# Minibinder design review: a Streptomyces AMP-binding enzyme

The target is an AMP-binding enzyme from Streptomyces.

Target sequence: MDGAVEFLGRVDDQVKIRGFRIEPGEIETVAAAHPDLSRVVVVAREDDGVRRLVAYGAPRPGTAADPVALRAWLAERLPGHLVPAAVVLLGALPVTANGKLDRDRLPAPDFGAAAGGREPVGERETAVCAAMAQVLALPRIGADDDFFALGGDSIVTVRLAGLLRAGGWEAAPREVFRHRTAAGVAAGLRRRDASDGG

Starting binder: DKNIKTFKKEFEENGEKYKVKYELDKKTMKLKVRMKRPGDESQIYEYEYDLKNIDFDGFNLNDDKDLEEIIEAMQDEIMFRIKRLNQ

Folding the sequences together gives this model.
């Protein structure tokens, strides 16, 4: 047993996200079955210090592809941690002079538009959505959006719980993993001052 | 190794036992996470976090209870990812 296994898992075709080896080709294979896409590539991007999977797709001519619907379609067919945080549609995928994907020319996704979920209702959902958006460096998070599909991981989850605690809430990272959404976390969220043991 | 704080966790998924080792270097605040896959002793899953550059508002990294809670969150993430890969 040695450390060579992890480095072998990072050879060419694989990315490491939050301590797990992920092969974007596995996601691309599922996405290629979508009737409205002619081509799809999946990459790991680091935007504002957060690594996320992003799918870039070229729609078939004459189709009206919708990135939100495409992401939902993938979410039905992929394990949650493999679901790209965003789907970006391009008229053509950028290529180098050699015809290979030009990763440096892939546009940054608009995570706010891709995460266009339900607006939070009430103090608790509002607080959790705001904290989630802050730790993910996104302009907004919908109350039913999957925090981990949008780039959450264990460290970001601890930061989220810390922000909620600083705001006066009883928050534990484990509840975020259990519930995954702001709505779920908010349902059990309690004020620290409401605790008699406080 | 007086500066190294170690946490060992394990879990079971699909009849297989996974062992995960967390080593925090208190000088550098780097946390190494290492897991061996059952049935293939040559495969080691390994990652390193630089906790010094992370704002943990509401947590004190010098408090063992807070550290344990952070480790549990990492363990929960690993368990979730392994469960999803086995589906």
């Amino acid at each position: 047993m040695d450390g060579a296994v992890e480095f072998l898992g990072r050879v060419d075709d694989q990315v490491k996200i939050r301590g797990f080896r992920i092969e974007p080709g596995e996601i691309e294979t599922v996405a290629a079955a979508h009737p409205d896409l002619s081509r799809v590539v999946v990459v790991a991007r680091e935007d504002d210090g957060v690594r996320r999977l992003v799918a870039y797709g070229a729609p078939r001519p004459g189709t009206a592809a919708d990135p939100v619907a495409l992401r939902a379609w993938l979410a039905e067919r992929l394990p949650g941690h493999l679901v790209p945080a965003a789907v970006v549609l391009l008229g053509a995928l950028p290529v180098t002079a050699n015809g290979k994907l030009d990763r440096d020319r892939l546009p940054a996704p608009d995570f706010g538009a891709a995460a266009g979920g339900r607006e939070p209702v009430g103090e608790r959902e509002t607080a959790v959505c705001a904290a989630m958006a802050q730790v993910l460096a996104l302009p907004r998070i919908g109350a039913d959006d999957d925090f981990f599909a949008l780039g959450g991981d264990s460290i970001v989850t601890v930061r989220l719980a810390g922000l909620l605690r600083a705001g006066g809430w009883e928050a534990a990272p484990r509840e975020v993993f259990r519930h995954r959404t702001a709505a779920g976390v908010a349902a059990g969220l309690r004020r620290r001052d409401a605790s008699d043991g406080g | 190794d007086k500066n190294i704080k170690t946490f060992k966790k394990e879990f079971e998924e699909n009849g297989e036992k996974y062992k995960v080792k967390y080593e925090l270097d208190k000088k550098t605040m780097k946390l190494k996470v290492r897991m061996k896959r059952p049935g293939d002793e040559s495969q080691i899953y390994e990652y390193e976090y630089d906790l010094k550059n992370i704002d943990f508002d509401g947590f004190n990294l010098n408090d063992d209870k807070d550290l344990e809670e952070i480790i549990e969150a990492m363990q929960d993430e690993i368990m979730f990812r392994i469960k999803r890969l086995n589906q």

All structures and binding effects described here are inferred by computation, not observed in experiments.

## Ile78 to Ser

Ile78, in the binder's helix, has no lasting contact with the target. With serine here, the binder is predicted to grip the target worse. The candidate has no reliable placement on the target. A small polar residue may support the binder's fold less well than isoleucine.

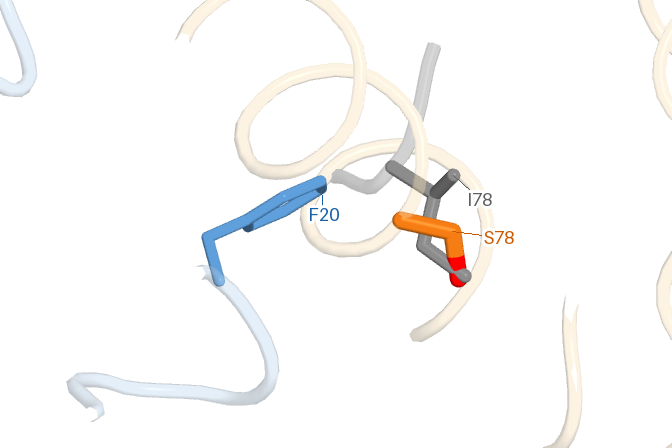
Ile78 to Ser near target Phe20, with the old side chain gray, the new one orange and target residues blue. Only one of the repeated predictions is pictured each time, with dashes for its possible hydrogen bonds; the text goes by what most predictions agree on, which may be fewer bonds.

## Tyr45 to Ser and Glu69 to Trp

The binder's Tyr45, on its fourth strand, makes no steady contact, while helical Glu69 forms a salt bridge with target Arg165 and lies against Pro173. The pair's modelled effect: probable impairment. No dependable pose emerges. Tryptophan cannot keep the salt bridge, though either mutation could be responsible.

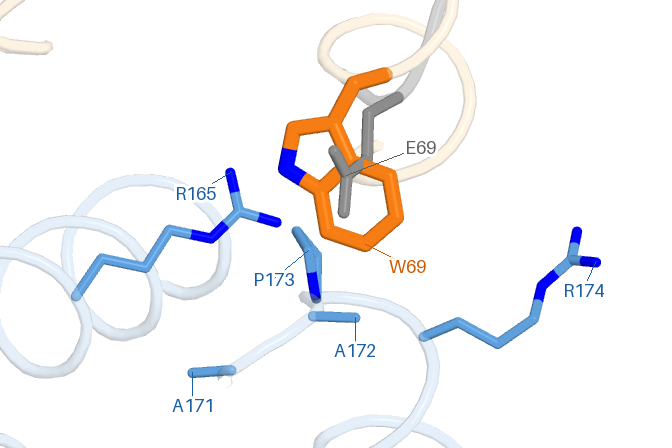
Glu69 to Trp beside target Arg165, Pro173 and Arg174.

## Arg34 to Trp

Arg34 sits on the binder's third strand, with no persistent target contact. As a variant of the template, the best design so far, the tryptophan candidate is a weaker predicted binder. Its placement is uncertain, and contacts do not explain the loss.

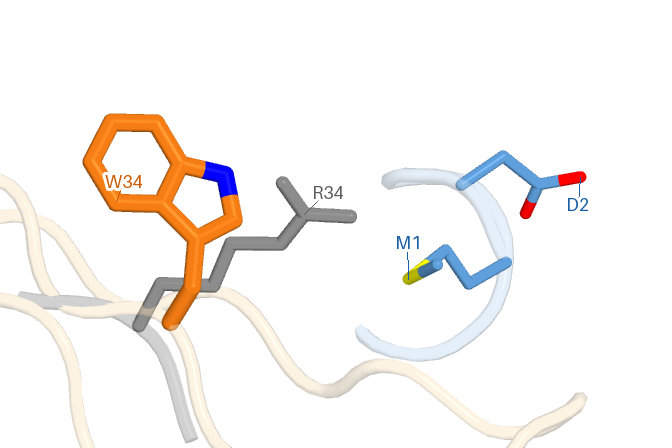
Arg34 to Trp near target Met1 and Asp2.

## Lys36 to Tyr

Lys36, on the same binder strand, also lacks a steady partner. Per the model, tyrosine probably impairs recognition of the target severely. The pose is unresolved, and no lost contact accounts for the result.

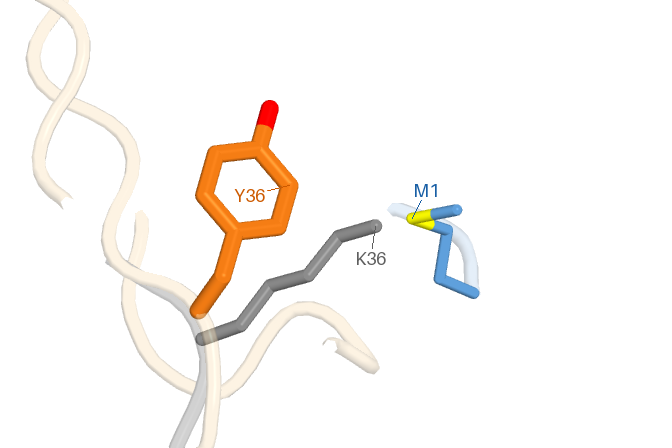
Lys36 to Tyr near target Met1.

## Phe56 to Val

Phe56, in a binder loop, rests against Ile155 and Val158 on a target helix. With valine, predicted affinity goes down. The candidate finds no convincing pose. Valine is hydrophobic too, but probably cannot cover this patch as the broad ring does.

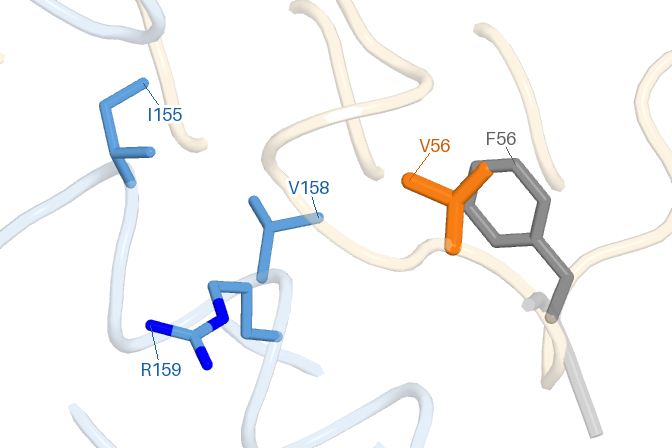
Phe56 to Val beside target Ile155, Val158 and Arg159.

## Tyr47 to Trp

Tyr47, on the binder's fourth strand, only grazes target Glu6. With tryptophan, the binder is expected to grip the target far worse. Its position on the target is in doubt. So faint a contact explains little, though the larger ring may fit poorly.

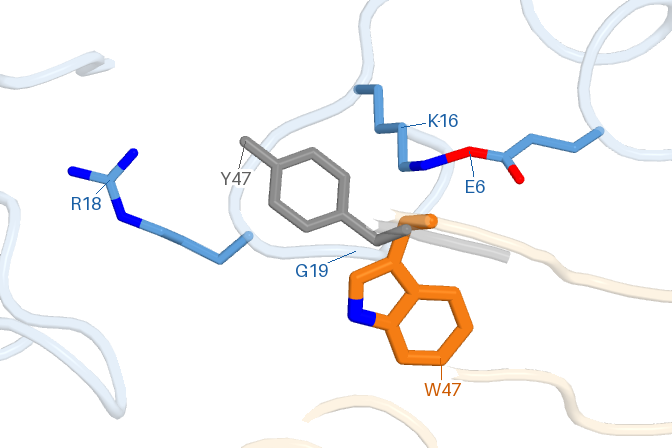
Tyr47 to Trp near target Glu6, Lys16, Arg18 and Gly19.

## Ile54 to Val

The binder's loop residue Ile54 leans on target Ile155 and Arg159. Valine's computed effect on binding: probable impairment. No trustworthy pose results. Valine is one carbon smaller, which may loosen the fit against Ile155.

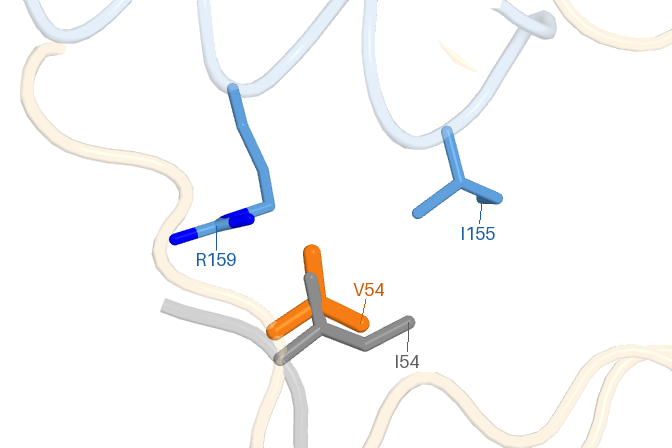
Ile54 to Val beside target Ile155 and Arg159.

## Ser42 to Leu

Ser42 lies in a binder loop and makes no sustained target contact. The leucine candidate is predicted to be a weaker binder than the template. It cannot be placed with confidence, and the contacts offer no reason.

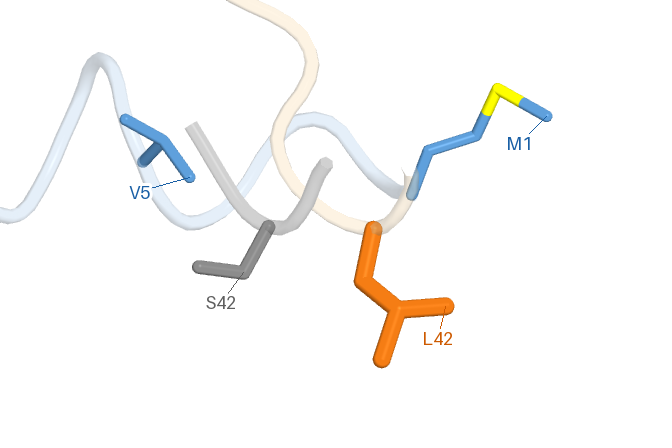
Ser42 to Leu near target Met1 and Val5.

## Asp57 to Glu

Asp57, in the binder loop with Phe56, just brushes target Gly162 and Leu163. Per the model, glutamate probably enhances recognition of the target. The pose shifts, and Glu57 settles against Arg159, Gly162 and Leu163. Its extra methylene likely reaches the target helix while bringing negative charge near the arginine. This candidate becomes the template.

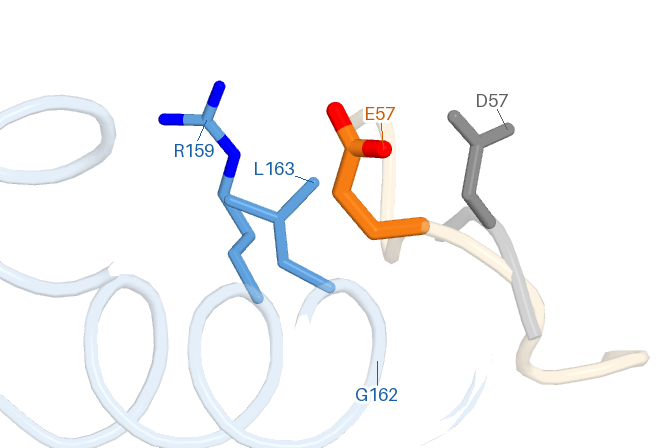
Asp57 to Glu beside target Arg159, Gly162 and Leu163.

## Phe56 to Leu

The template's Phe56 still covers target Ile155 and Val158. Under the mutation to leucine, computed affinity goes down sharply. No reliable pose remains. Since valine also loses ground, the patch seems to need the ring's size or flat shape as well as its hydrophobicity.

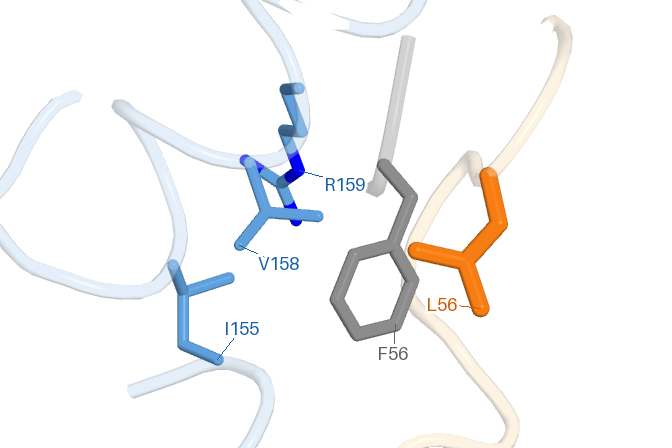
Phe56 to Leu beside target Ile155, Val158 and Arg159.

## Tyr45 to His and Phe59 to Leu

In this template, Tyr45 touches target Leu8, and the loop residue Phe59 spans target Val158, Ala161, Gly162, Arg165 and Pro173. With both mutations, the binder is predicted to grip the target far worse. Its placement is unclear. Leucine may underfill the broad Phe59 site, but its effect cannot be separated from the histidine's.

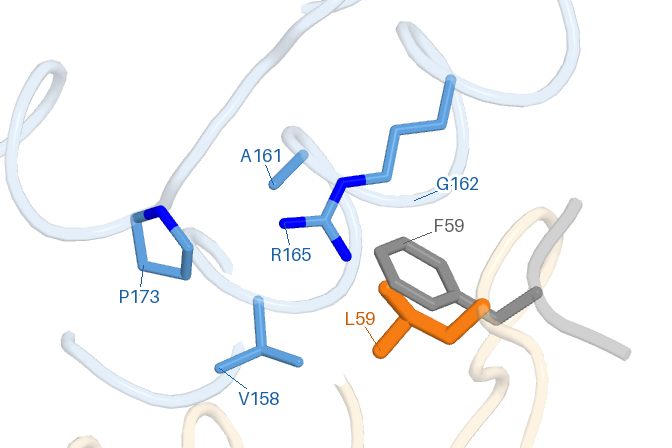
Phe59 to Leu among target Val158, Ala161, Gly162, Arg165 and Pro173.

## Glu46 to Leu and Glu57 to Asp

Glu46, on the binder's fourth strand, has no steady contact in the template, while Glu57 meets target Arg159, Gly162 and Leu163. The pair's predicted effect: probable impairment. The pose moves, Leu46 only skims target Phe7 and Leu8, and Asp57 returns to glancing contact with Gly162 and Leu163. This agrees with a need for length at position 57, although Leu46 may contribute.

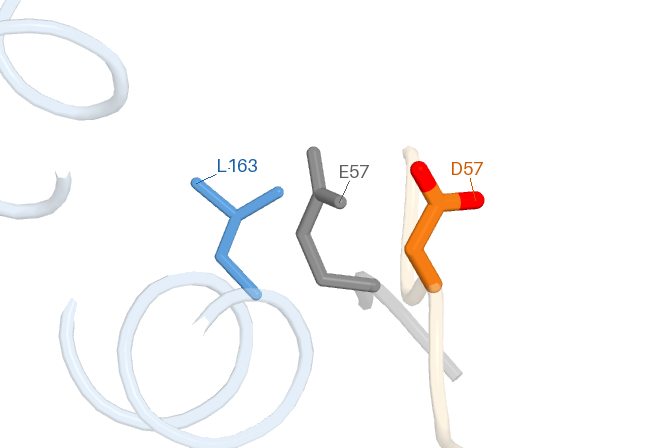
Glu57 to Asp near target Leu163.

## Arg81 to Tyr

Arg81, in the binder's helix, lies against target Phe7. As a variant of the template, the tyrosine candidate is a stronger predicted binder. The pose shifts and Tyr81 meets target Phe20. The binder's Tyr49 also gains a hydrogen bond to target Ser154, and its Arg84 contacts target Pro79. Aromatic pairing plausibly helps, as may the repositioning. This candidate becomes the template.

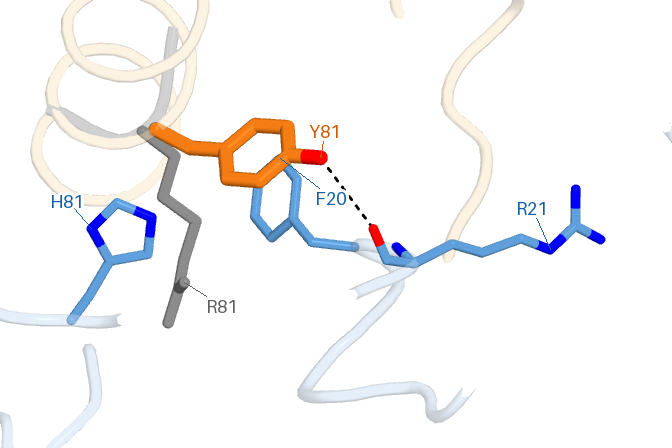
Arg81 to Tyr near target Phe20, Arg21 and His81.

## Glu77 to Asn

The binder's helical Glu77 contacts target Asp153, Ser154 and Phe177, and hydrogen-bonds to both the backbone and side chain of Ser154. Per the model, asparagine probably impairs recognition greatly. Asn77 hardly reaches Ser154, and the pose changes. The binder's Tyr45 and Tyr47 leave target Gly19, and Tyr49 loses its hydrogen bond.

New contacts, including a salt bridge from binder Asp66 to target Arg165, do not compensate. Ser154 lies at the start of a helix, where backbone NH groups welcome a carboxylate, so asparagine is likely too short and lacks the useful charge.

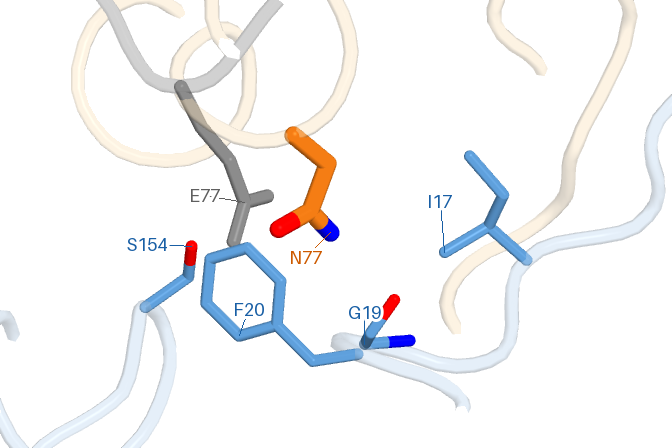
Glu77 to Asn near target Ile17, Gly19, Phe20 and Ser154.

## Asp76 to Leu and Arg84 to Tyr

On the binder's helix, Asp76 forms a salt bridge with target Arg174 and touches Phe177, while Arg84 contacts target Pro79 and His81. Under both mutations, predicted affinity goes up. Leu76 nestles against Arg174 and Phe177, and Tyr84 rests on Pro79. The binder's Glu72 and Ala73 gain contact with target Arg174 and Ser154 respectively, while Glu69 leaves Pro173.

Nonpolar contact may outweigh the lost salt bridge, but neither mutation can be credited alone. Both carry forward.

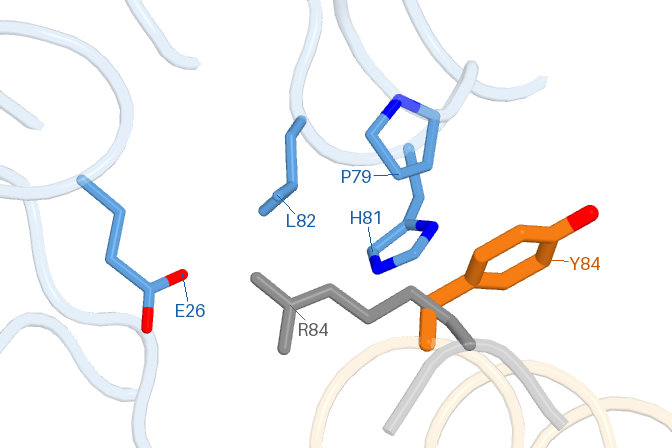
Arg84 to Tyr near target Glu26, Pro79, His81 and Leu82.

## The final design

The best design combines Asp57 to Glu, Asp76 to Leu, Arg81 to Tyr and Arg84 to Tyr. It is predicted to bind far better than the starting binder, with a confidently modelled interface.

Final binder: DKNIKTFKKEFEENGEKYKVKYELDKKTMKLKVRMKRPGDESQIYEYEYDLKNIDFEGFNLNDDKDLEEIIEAMQLEIMFYIKYLNQ

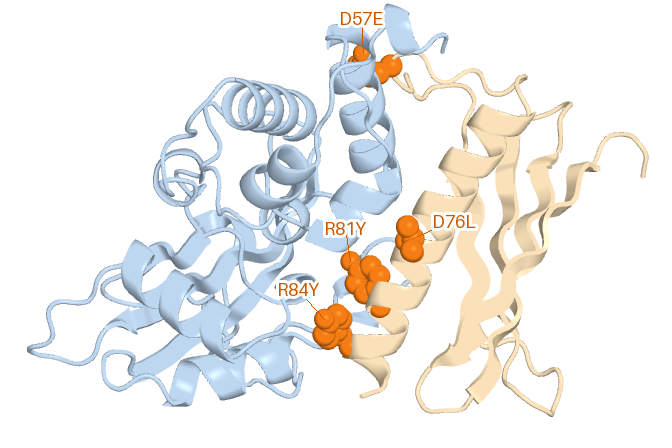
The final complex, with the target pale blue, the binder pale orange and the mutated side chains as orange spheres.

## What the predictions favor

Along the target helix running from Ser154 to Arg165, the predictions favor a binder loop with substantial hydrophobic side chains: Ile54 on Ile155, Phe56 across Ile155 and Val158, and Phe59 from Val158 to Arg165. Shrinking position 54 or 56 is disfavored, while the evidence for Phe59 comes from a double mutation.

Glutamates provide the main polar anchors. The binder's Glu77 holds target Ser154, Glu57 forms a salt bridge with Arg159 in the final model, and Glu69 pairs with Arg165. Keep the side chain long at positions 57 and 77.

Elsewhere, the favored binder presents nonpolar and aromatic surfaces: Tyr81 against target Phe20 and His81, and, tested only together, Leu76 against Arg174 and Phe177 and Tyr84 against Pro79. Retain the binder's Ile78 and Tyr47, which end up touching target Phe20 and Gly19 respectively. Avoid adding bulk merely because a position looks free, since the larger or more hydrophobic replacements at binder positions 34, 36, 42 and 47 all lower predicted binding.